Researcher: Here are the two sequences we start from.
Target, an acyl carrier protein from Acidobacteriota: MSESVSPEVLTRVLRTLAETQKLPFEQVTPEATFEQLNIDSLDGINILFALENEFDINIPDESARLVRNVRQLAEGVQKLINEKPAPAA
Starting binder, a 64-residue minibinder: SRERVERALRRTRMLIRFVKKPSQREELEKLERRIEEVLEKDDEEEQEEIIENINPEVQRILNQ

The predicted pose of the binder on its target:
């Protein structure tokens, strides 16, 4: 059973990562690994913070450690969006 | 909301542990204290204000 991520969520994750890391938009692809993008632990914390605020979710640190590339990150974000209750109003 | 402010506090504390420059640490510690004060007062207006400002503040600090 595969986890599906919408193009909208994937695009927003890619943009958030590129903006947070100040990377060229073309360099941030779904297949890019965090190692290839030179994302260290401090960068990872900053990226998670940005994503949590972008999508109004809580990303467990343990789940983030299992993610190896941007696509997996976006899939995790989609899952968390699906699990949260509907926003007020 | 209080939950979003608590999220920001947790992330700020983690960033303090990993930054390498003393100036970055000092500014993050100031931010930590501001967030703690907002949580203690439990004032919704202050919570909304800090949530709006925290992303650009953190980005500025880390780019030093």
């Amino acid at each position: 059973m595969s986890e599906s991520v919408s193009p909208e969520v994937l695009t927003r994750v890619l943009r958030t990562l590129a903006e947070t890391q100040k990377l060229p938009f073309e360099q941030v692809t779904p297949e890019a690994t965090f190692e290839q993008l030179n994302i260290d632990s401090l960068d990872g914390i900053n990226i998670l913070f940005a994503l949590e605020n972008e999508f109004d979710i809580n990303i467990p640190d343990e789940s983030a450690r299992l993610v190896r590339n941007v696509r997996q990150l976006a899939e995790g974000v989609q899952k968390l969006i699906n699990e949260k209750p509907a926003p007020a109003a | 909301s209080r939950e979003r402010v608590e999220r920001a506090l947790r992330r700020t504390r983690m960033l303090i542990r990993f930054v390498k420059k003393p100036s970055q640490r000092e500014e993050l510690e100031k931010l930590e204290r501001r967030i703690e004060e907002v949580l203690e007062k439990d004032d919704e207006e202050e919570q909304e204000e800090i949530i709006e400002n925290i992303n650009p503040e953190v980005q500025r600090i880390l780019n030093q």
What does the site look like?

Modeller: Acyl carrier proteins ferry growing fatty-acid chains between enzymes. The target's site mixes a greasy patch (Leu42, Ile45, Leu48, Phe49) with acidic residues (Glu52, Asp56, Asp61), and adds Asn46, Asn53 and the loop residues Ile57 to Ile59. The binder meets it mainly with helix 1, helped by helix 3. Structures and binding effects here are all model predictions, so experiments might show something different.

Researcher: The first candidate is R7K/L62F. What do those residues do beforehand?

Modeller: Binder Arg7, on helix 1, packs on the target's Glu52 and Ile57, forms a salt bridge with Asp56 and hydrogen-bonds to Asn58 and the backbone of Ile57. Leu62, on helix 3, packs on Asn46. The double swap is predicted to be harmless, neither gaining nor losing much, so the starting design remains the current lead. Lys7 now pairs with Glu52, and Phe62 still packs on Asn46, though the whole pose shifts. Keeping a positive charge at 7 probably helps the pair stay level.

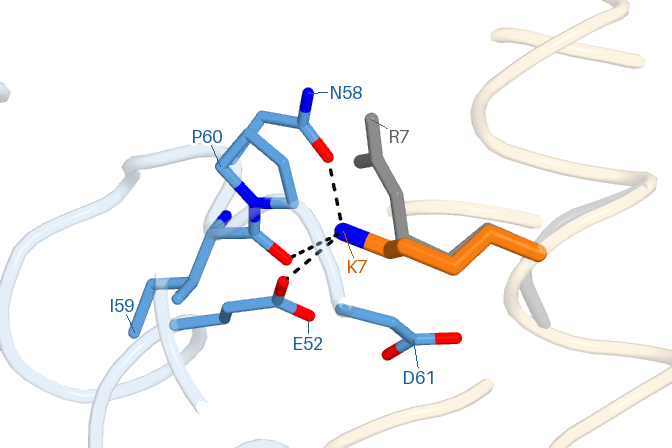
R7K, with the old side chain in gray, the new one in orange and target residues Glu52, Asn58, Ile59, Pro60 and Asp61 in blue. In every panel, a dashed line is a polar contact in that particular model; only those that persist from model to model count as bonds in the text.

Researcher: Next, N55R/L62F. Leu62 we have met; what about Asn55?

Modeller: It sits on helix 3, packing on the target's Phe49 and hydrogen-bonding to Asn53. This candidate is predicted to be harmful, and the current lead stays. The model can't place the variant reliably, so there are no new contacts to read. One possible reason is that a long, charged arginine suits the neighbourhood of greasy Phe49 poorly, but the two swaps can't be separated.

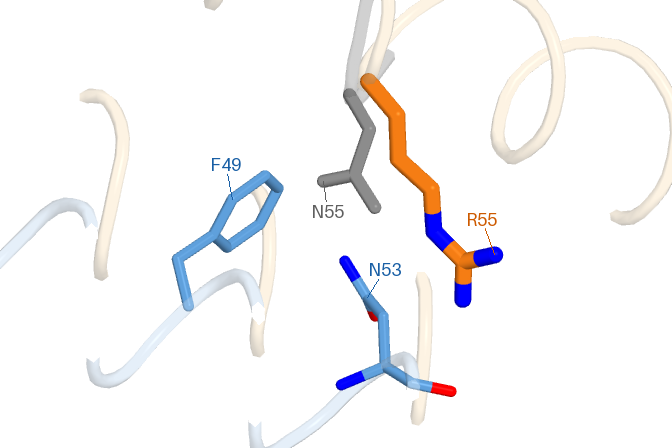
N55R beside target residues Phe49 and Asn53.

Researcher: Then R7E/N55D, which puts acids at both positions. Does the acidic site tolerate them?

Modeller: Arg7 still has its salt bridge to the target's Asp56 and its packing on Glu52, and Asn55 its contacts with Phe49 and Asn53. Together the swaps are expected to reduce affinity, so the current lead is unchanged. Again no trustworthy pose emerges. Like charges probably repel here, since Glu7 would face Glu52 and Asp56, though the share of each swap is unknown.

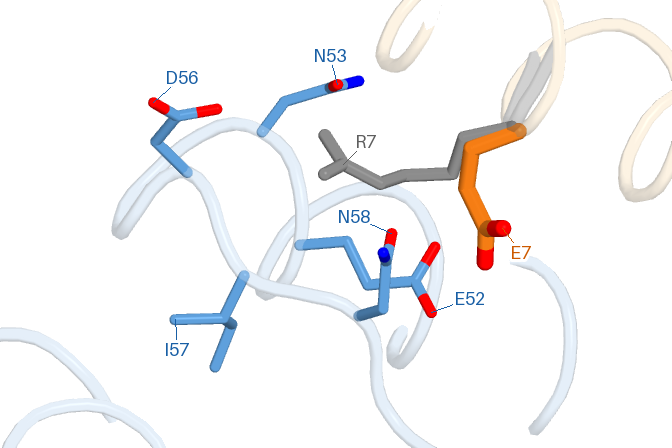
R7E beside target residues Glu52, Asn53, Asp56, Ile57 and Asn58.

Researcher: What about M14E/R33K? Met14 is on helix 1 and packs on the target's Ile45 and Asp61, while Arg33, on helix 2, has no steady contact with the target.

Modeller: That candidate is predicted to be helpful, and it becomes the current lead, carrying both swaps forward. Glu14 still packs on Ile45 but sits close to Asp61, a like charge that should be unfavourable. Lys33 touches nothing steadily. The contacts therefore don't explain the gain.

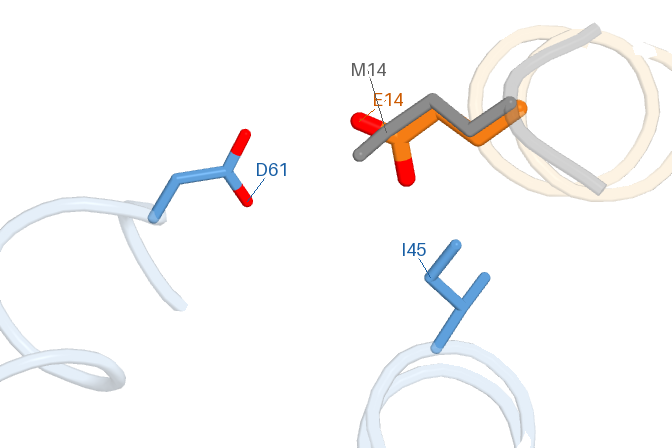
M14E beside target residues Ile45 and Asp61.

Researcher: On that background, L62Q alone. Can a polar side chain replace Leu62 against the target's Asn46?

Modeller: The swap is predicted to be harmful, and the current lead holds. Gln62 does hydrogen-bond to Asn46, but two neighbouring contacts vanish: binder Val19 no longer packs on Leu42, and binder Gln59 loses its own hydrogen bond to Asn46. The new bond probably fails to make up for the greasy surface and the lost neighbours.

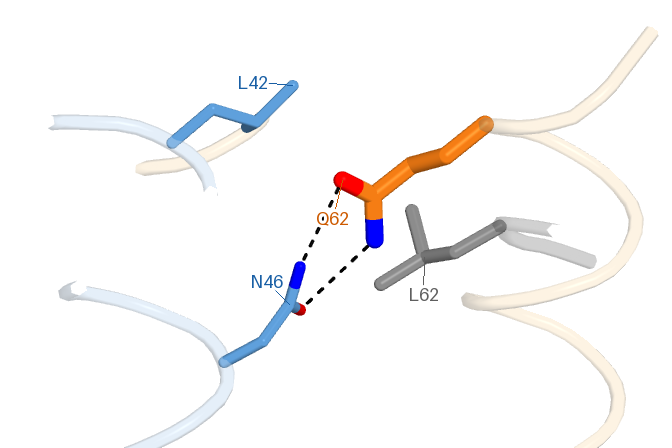
L62Q beside target residues Leu42 and Asn46.

Researcher: R10H/E14D changes two helix 1 residues. What are they doing in the current lead?

Modeller: Arg10 only grazes the target's Asn58 and Asp61; Glu14 packs on Ile45 with Asp61 nearby. The pair is expected to reduce affinity, leaving the current lead in place. Neither new side chain has a dependable position. Histidine is mostly uncharged at neutral pH, so it may serve poorly near Asp61, but Asp14 could equally be at fault.

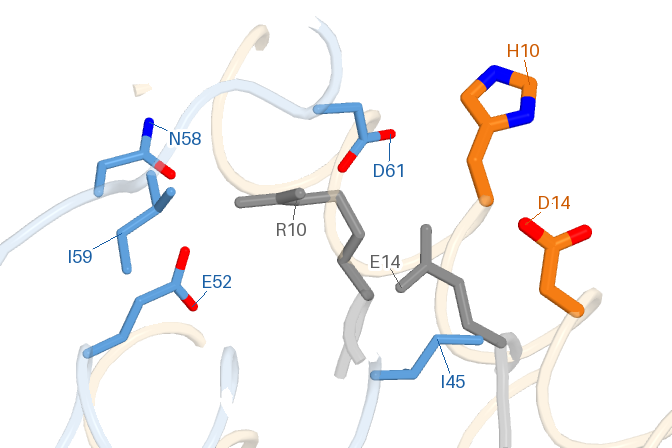
E14D and R10H beside target residues Ile45, Glu52, Asn58, Ile59 and Asp61.

Researcher: Now N55F/Q59H on helix 3. Asn55 merely brushes the target's Asn53 in this lead, and Gln59 hydrogen-bonds to Asn46. How does the pair fare?

Modeller: It's predicted to be harmful, so neither swap is kept. Phe55 packs on Ala50, and His59 turns up against Lys22, giving up the bond to Asn46. Binder Arg10 gains a salt bridge with Asp61 and Leu15 gains packing on Leu42, yet the candidate still falls behind. Losing the Asn46 bond may be part of the reason; the pair doesn't show which swap costs more.

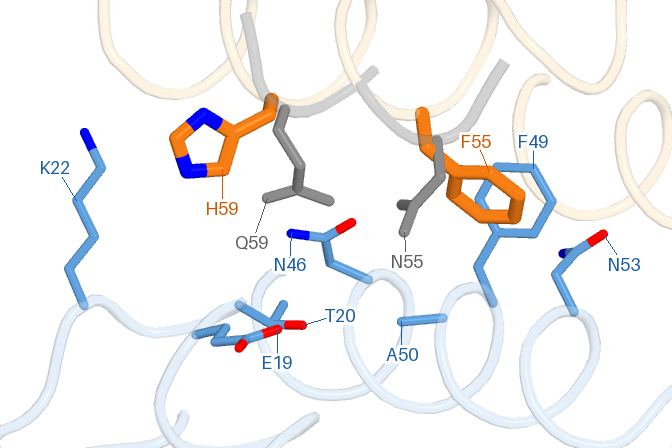
N55F and Q59H beside target residues Glu19, Thr20, Lys22, Asn46, Phe49, Ala50 and Asn53.

Researcher: R10M next, by itself. Arg10 makes only light contact with the target's Asn58 and Asp61, so does its charge matter?

Modeller: Apparently a great deal: the swap is predicted to be strongly harmful, and the current lead stands. No reliable pose comes out for Met10. The likely reason is that methionine has no positive charge to offer Asp61, even though Arg10's modelled contact is slight.

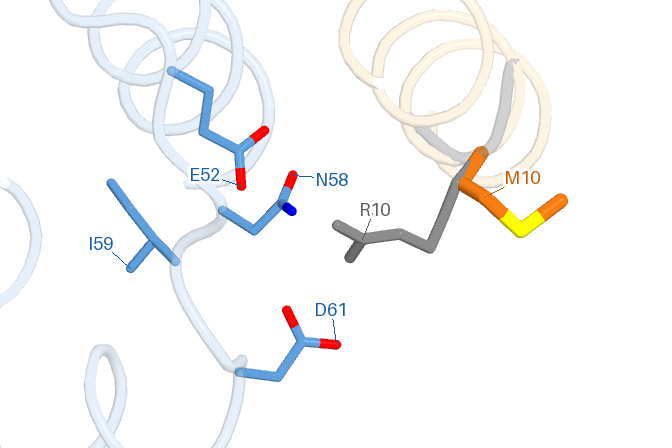
R10M beside target residues Glu52, Asn58, Ile59 and Asp61.

Researcher: And N55K, also alone? Asn55 is still only brushing the target's Asn53.

Modeller: This one is expected to reduce affinity, and Asn55 stays in the current lead. Lys55 makes no more than a glancing contact with Ala50, while binder Arg7 loses its hydrogen bond to the backbone of Glu52. Here a flexible charged chain probably finds little to hold.

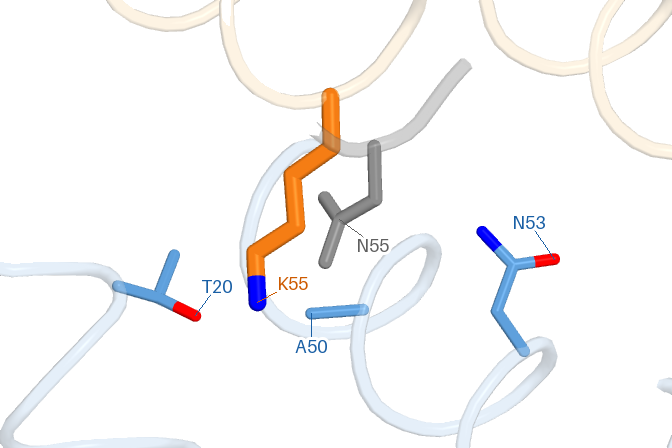
N55K beside target residues Thr20, Ala50 and Asn53.

Researcher: R11H, then. What would Arg11 be giving up?

Modeller: A lot. On helix 1 it packs on the target's Leu48 and Phe49, forms salt bridges with Glu52 and Asp61, and hydrogen-bonds to the backbone of Ile59. The swap is predicted to be harmful, so the current lead keeps its arginine. His11 packs on Ile45 and Phe49 but makes neither salt bridge, and binder Gln59 and Leu62 both lose Asn46. The missing charge pairing is the probable reason.

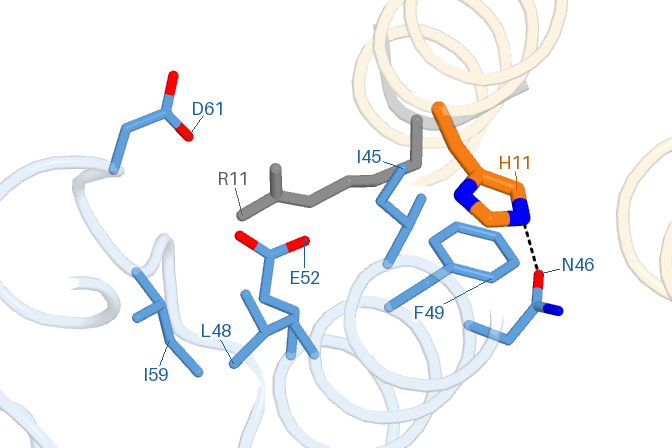
R11H beside target residues Ile45, Asn46, Leu48, Phe49, Glu52, Ile59 and Asp61.

Researcher: R10K/V19I pairs a new basic residue with a slightly larger greasy one. Arg10 grazes the target's Asn58 and Asp61, and Val19, in a loop, packs on Leu42.

Modeller: Together they're predicted to be helpful, and both enter the current lead. Lys10 forms a salt bridge with Asp61, Ile19 keeps its packing on Leu42, and binder Leu15 now reaches Leu42 too. Opposite charges meeting at Asp61 probably contribute, but the gain belongs to the pair.

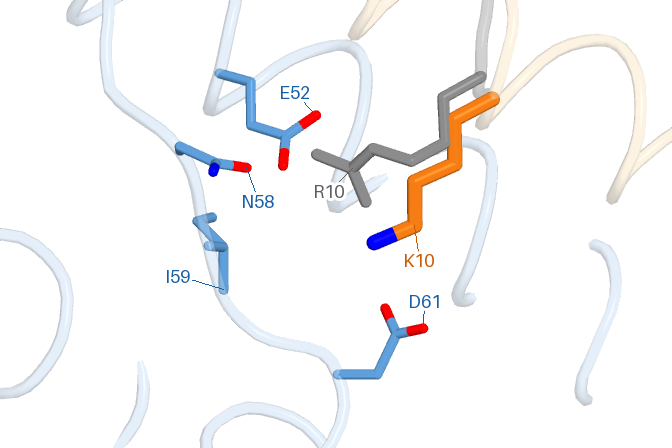
R10K beside target residues Glu52, Asn58, Ile59 and Asp61.

Researcher: E14M puts the original methionine back. Glu14 packs on the target's Ile45 and sits near the like-charged Asp61, so is that a relief?

Modeller: No, the reversal is predicted to be strongly harmful, and Glu14 stays in the current lead. Met14 packs on both Ile45 and Asp61, but binder Leu15 drops its contact with Leu42 and Phe18 its contact with Ser41. Those losses may matter. The contacts still don't say why glutamate does well beside an acid.

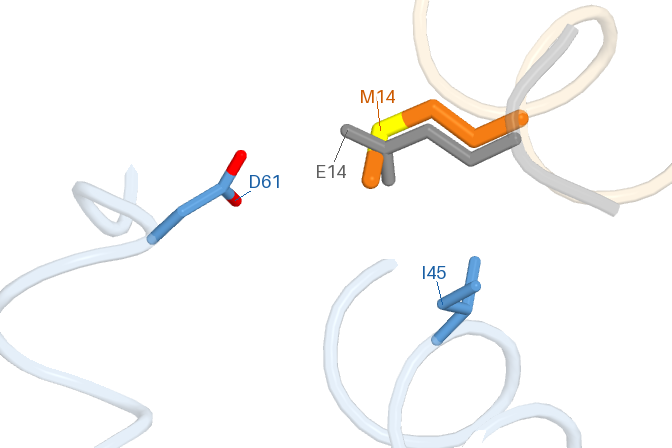
E14M beside target residues Ile45 and Asp61.

Researcher: N55F again, this time without a change at 59. Asn55 lightly touches the target's Phe49, Ala50 and Asn53.

Modeller: Now the swap is expected to enhance affinity by a wide margin, and it joins the current lead. Phe55 packs firmly on all three residues, though binder Ile54 lets go of Phe49. A large greasy ring probably suits Phe49 better than a small polar side chain. The earlier pairing with Q59H had Phe55 on Ala50 only, and it also sat on an older background.

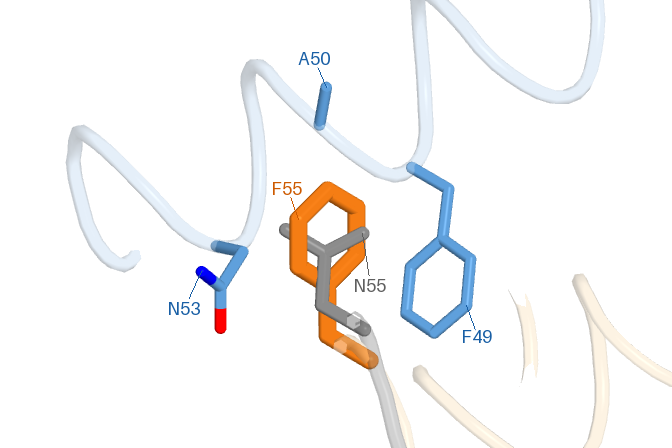
N55F beside target residues Phe49, Ala50 and Asn53.

Researcher: I54E/V58F stays on helix 3. Ile54 barely meets the target's Phe49, while Val58 packs on it. What happens?

Modeller: The pair is predicted to be strongly harmful, so the current lead is untouched. No dependable pose is available for either side chain. A charged glutamate near greasy Phe49 is a plausible problem, as is the extra bulk of Phe58, and nothing here separates them.

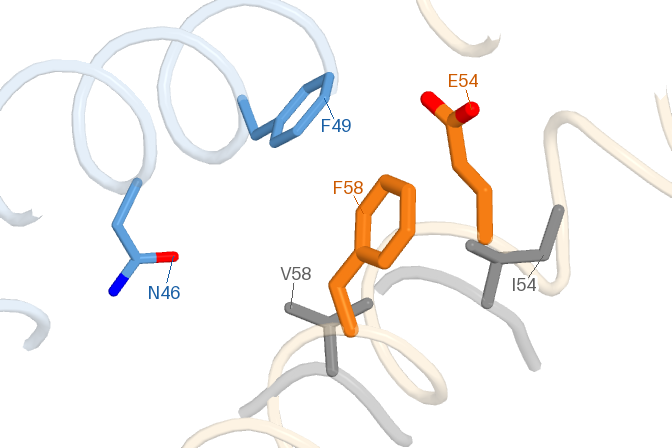
V58F and I54E beside target residues Asn46 and Phe49.

Researcher: A8W/L15I enlarges one helix 1 residue and reshapes another. Ala8 packs on the target's Phe49; Leu15 packs on Leu42, Ile45 and Asn46.

Modeller: A large drop in affinity is expected, and the current lead remains. Trp8 spreads over Phe49, Glu52 and Asn53, but Ile15 keeps only Leu42. Binder Arg7 also loses its packing on Glu52 and Ile57 and its bond to Ile57's backbone. The bulky tryptophan may crowd Arg7, though L15I could share the blame.

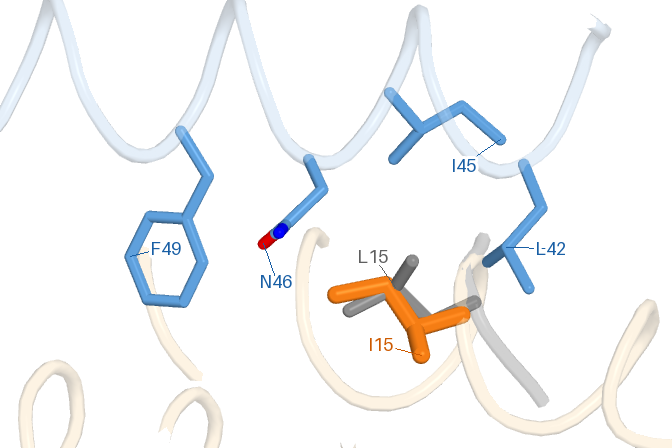
L15I beside target residues Leu42, Ile45, Asn46 and Phe49.

Researcher: Next is R7K/F55W. Arg7 has its salt bridge with the target's Asp56, hydrogen bonds to the backbones of Glu52 and Ile57, and packing around them; Phe55 packs on Phe49, Ala50 and Asn53.

Modeller: This candidate is predicted to be strongly harmful, and the current lead keeps both old residues. Lys7 pairs with Glu52 rather than Asp56 and bonds to Asn58 and Ile59's backbone. Trp55 touches the same three residues as Phe55, while binder Ala8 loses Phe49. Perhaps tryptophan is simply too large here, but the contacts don't settle it.

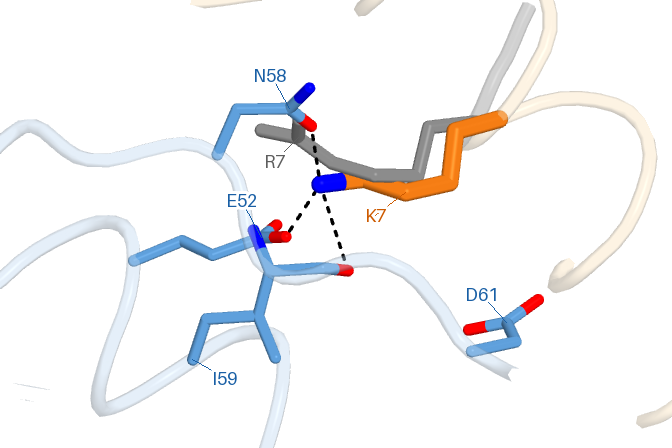
R7K beside target residues Glu52, Asn58, Ile59 and Asp61.

Researcher: F55M/L62A trims both helix 3 residues. Phe55 has its three contacts, and Leu62 packs on the target's Asn46.

Modeller: The two are expected to reduce affinity severely, so the current lead doesn't change. Met55 keeps Phe49 and Asn53 but not Ala50, and Ala62 hardly meets Leu42 and Asn46. Binder Gln59 moves onto Phe49 and loses its bond to Asn46. Less greasy surface is the likely reason, with the blame shared between two positions.

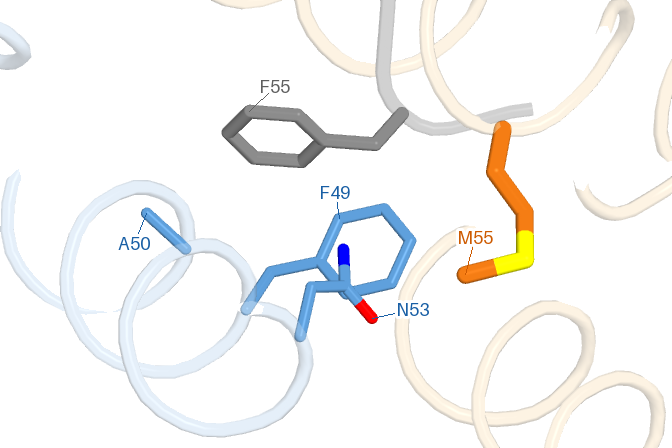
F55M beside target residues Phe49, Ala50 and Asn53.

Researcher: R4K is a gentler change on helix 1. Arg4 forms a salt bridge with the target's Asp56.

Modeller: The swap is predicted to be harmless, with no meaningful difference, and the current lead keeps Arg4. Lys4 makes the same salt bridge, presumably because either basic residue can answer Asp56.

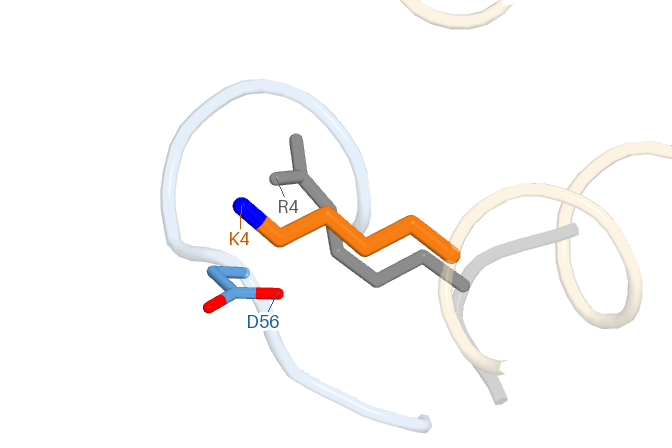
R4K beside target residue Asp56.

Researcher: And R11F? Arg11 still holds the target's Glu52 and Asp61, packs on Leu48 and Phe49, and bonds to Ile59's backbone.

Modeller: It's predicted to be strongly harmful, and Arg11 stays. The model offers no reliable pose. Phenylalanine could be greasy enough for Leu48 and Phe49, but it can't pair with the two acids, which probably matters more.

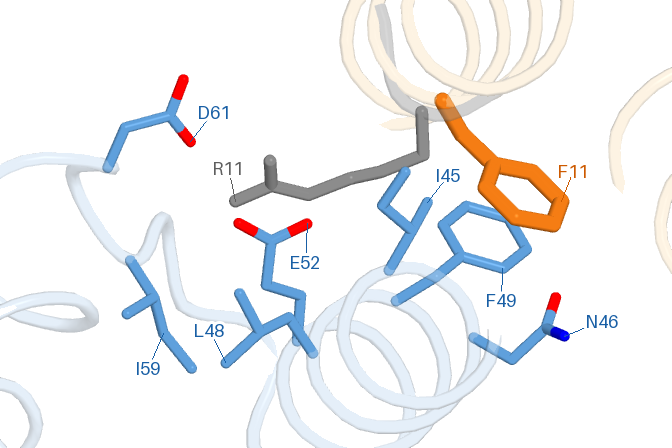
R11F beside target residues Ile45, Asn46, Leu48, Phe49, Glu52, Ile59 and Asp61.

Researcher: That was the last candidate. Which design finishes on top?

Modeller: The one that took in N55F, which also carries M14E, R33K, R10K and V19I. It is predicted to bind far better than the starting design.
Final binder: SRERVERALKRTRELIRFIKKPSQREELEKLEKRIEEVLEKDDEEEQEEIIENIFPEVQRILNQ

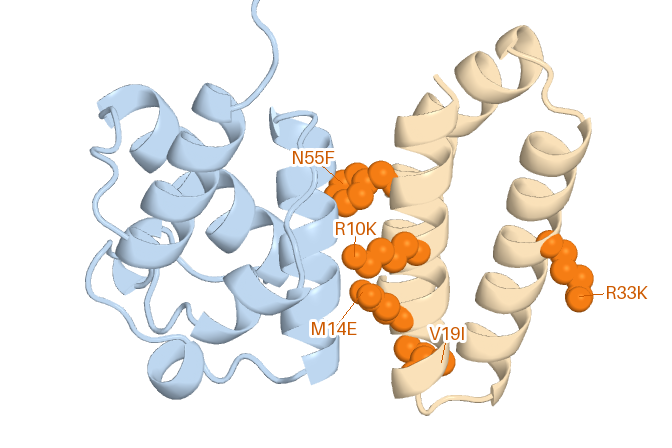
The whole final complex, target in pale blue and binder in pale orange, with the side chains that differ from the start shown as orange spheres.

Researcher: So what does this target want from a binder?

Modeller: The predictions favor a basic edge on helix 1 facing the target's acids. Position 11 wants arginine, since histidine and phenylalanine each do worse alone. Position 10 wants a positive charge: methionine fails badly, and lysine does well alongside V19I. Position 4 accepts arginine or lysine for Asp56. Position 7 looks best kept basic, though it was only ever changed in pairs.

Greasy contacts carry the rest. Phenylalanine at 55 is the clearest gain, against Phe49, Ala50 and Asn53. Lysine there is worse alone, and arginine, aspartate, tryptophan and methionine all appear in losing pairs. Leucine at 62 beats glutamine, and Gln59 seems worth keeping for Asn46. Leu15, Phe18 and Ile19 cover Leu42, with Leu15 and Phe18 also on Ile45.

Position 14 favors glutamate over methionine, for reasons the contacts leave open. What to avoid is losing positive charge near Glu52 and Asp61, or putting polar or charged side chains against Phe49. Changes at 8, 15, 54 and 58 also look risky, but they were tried only in pairs, so which residue is to blame stays uncertain.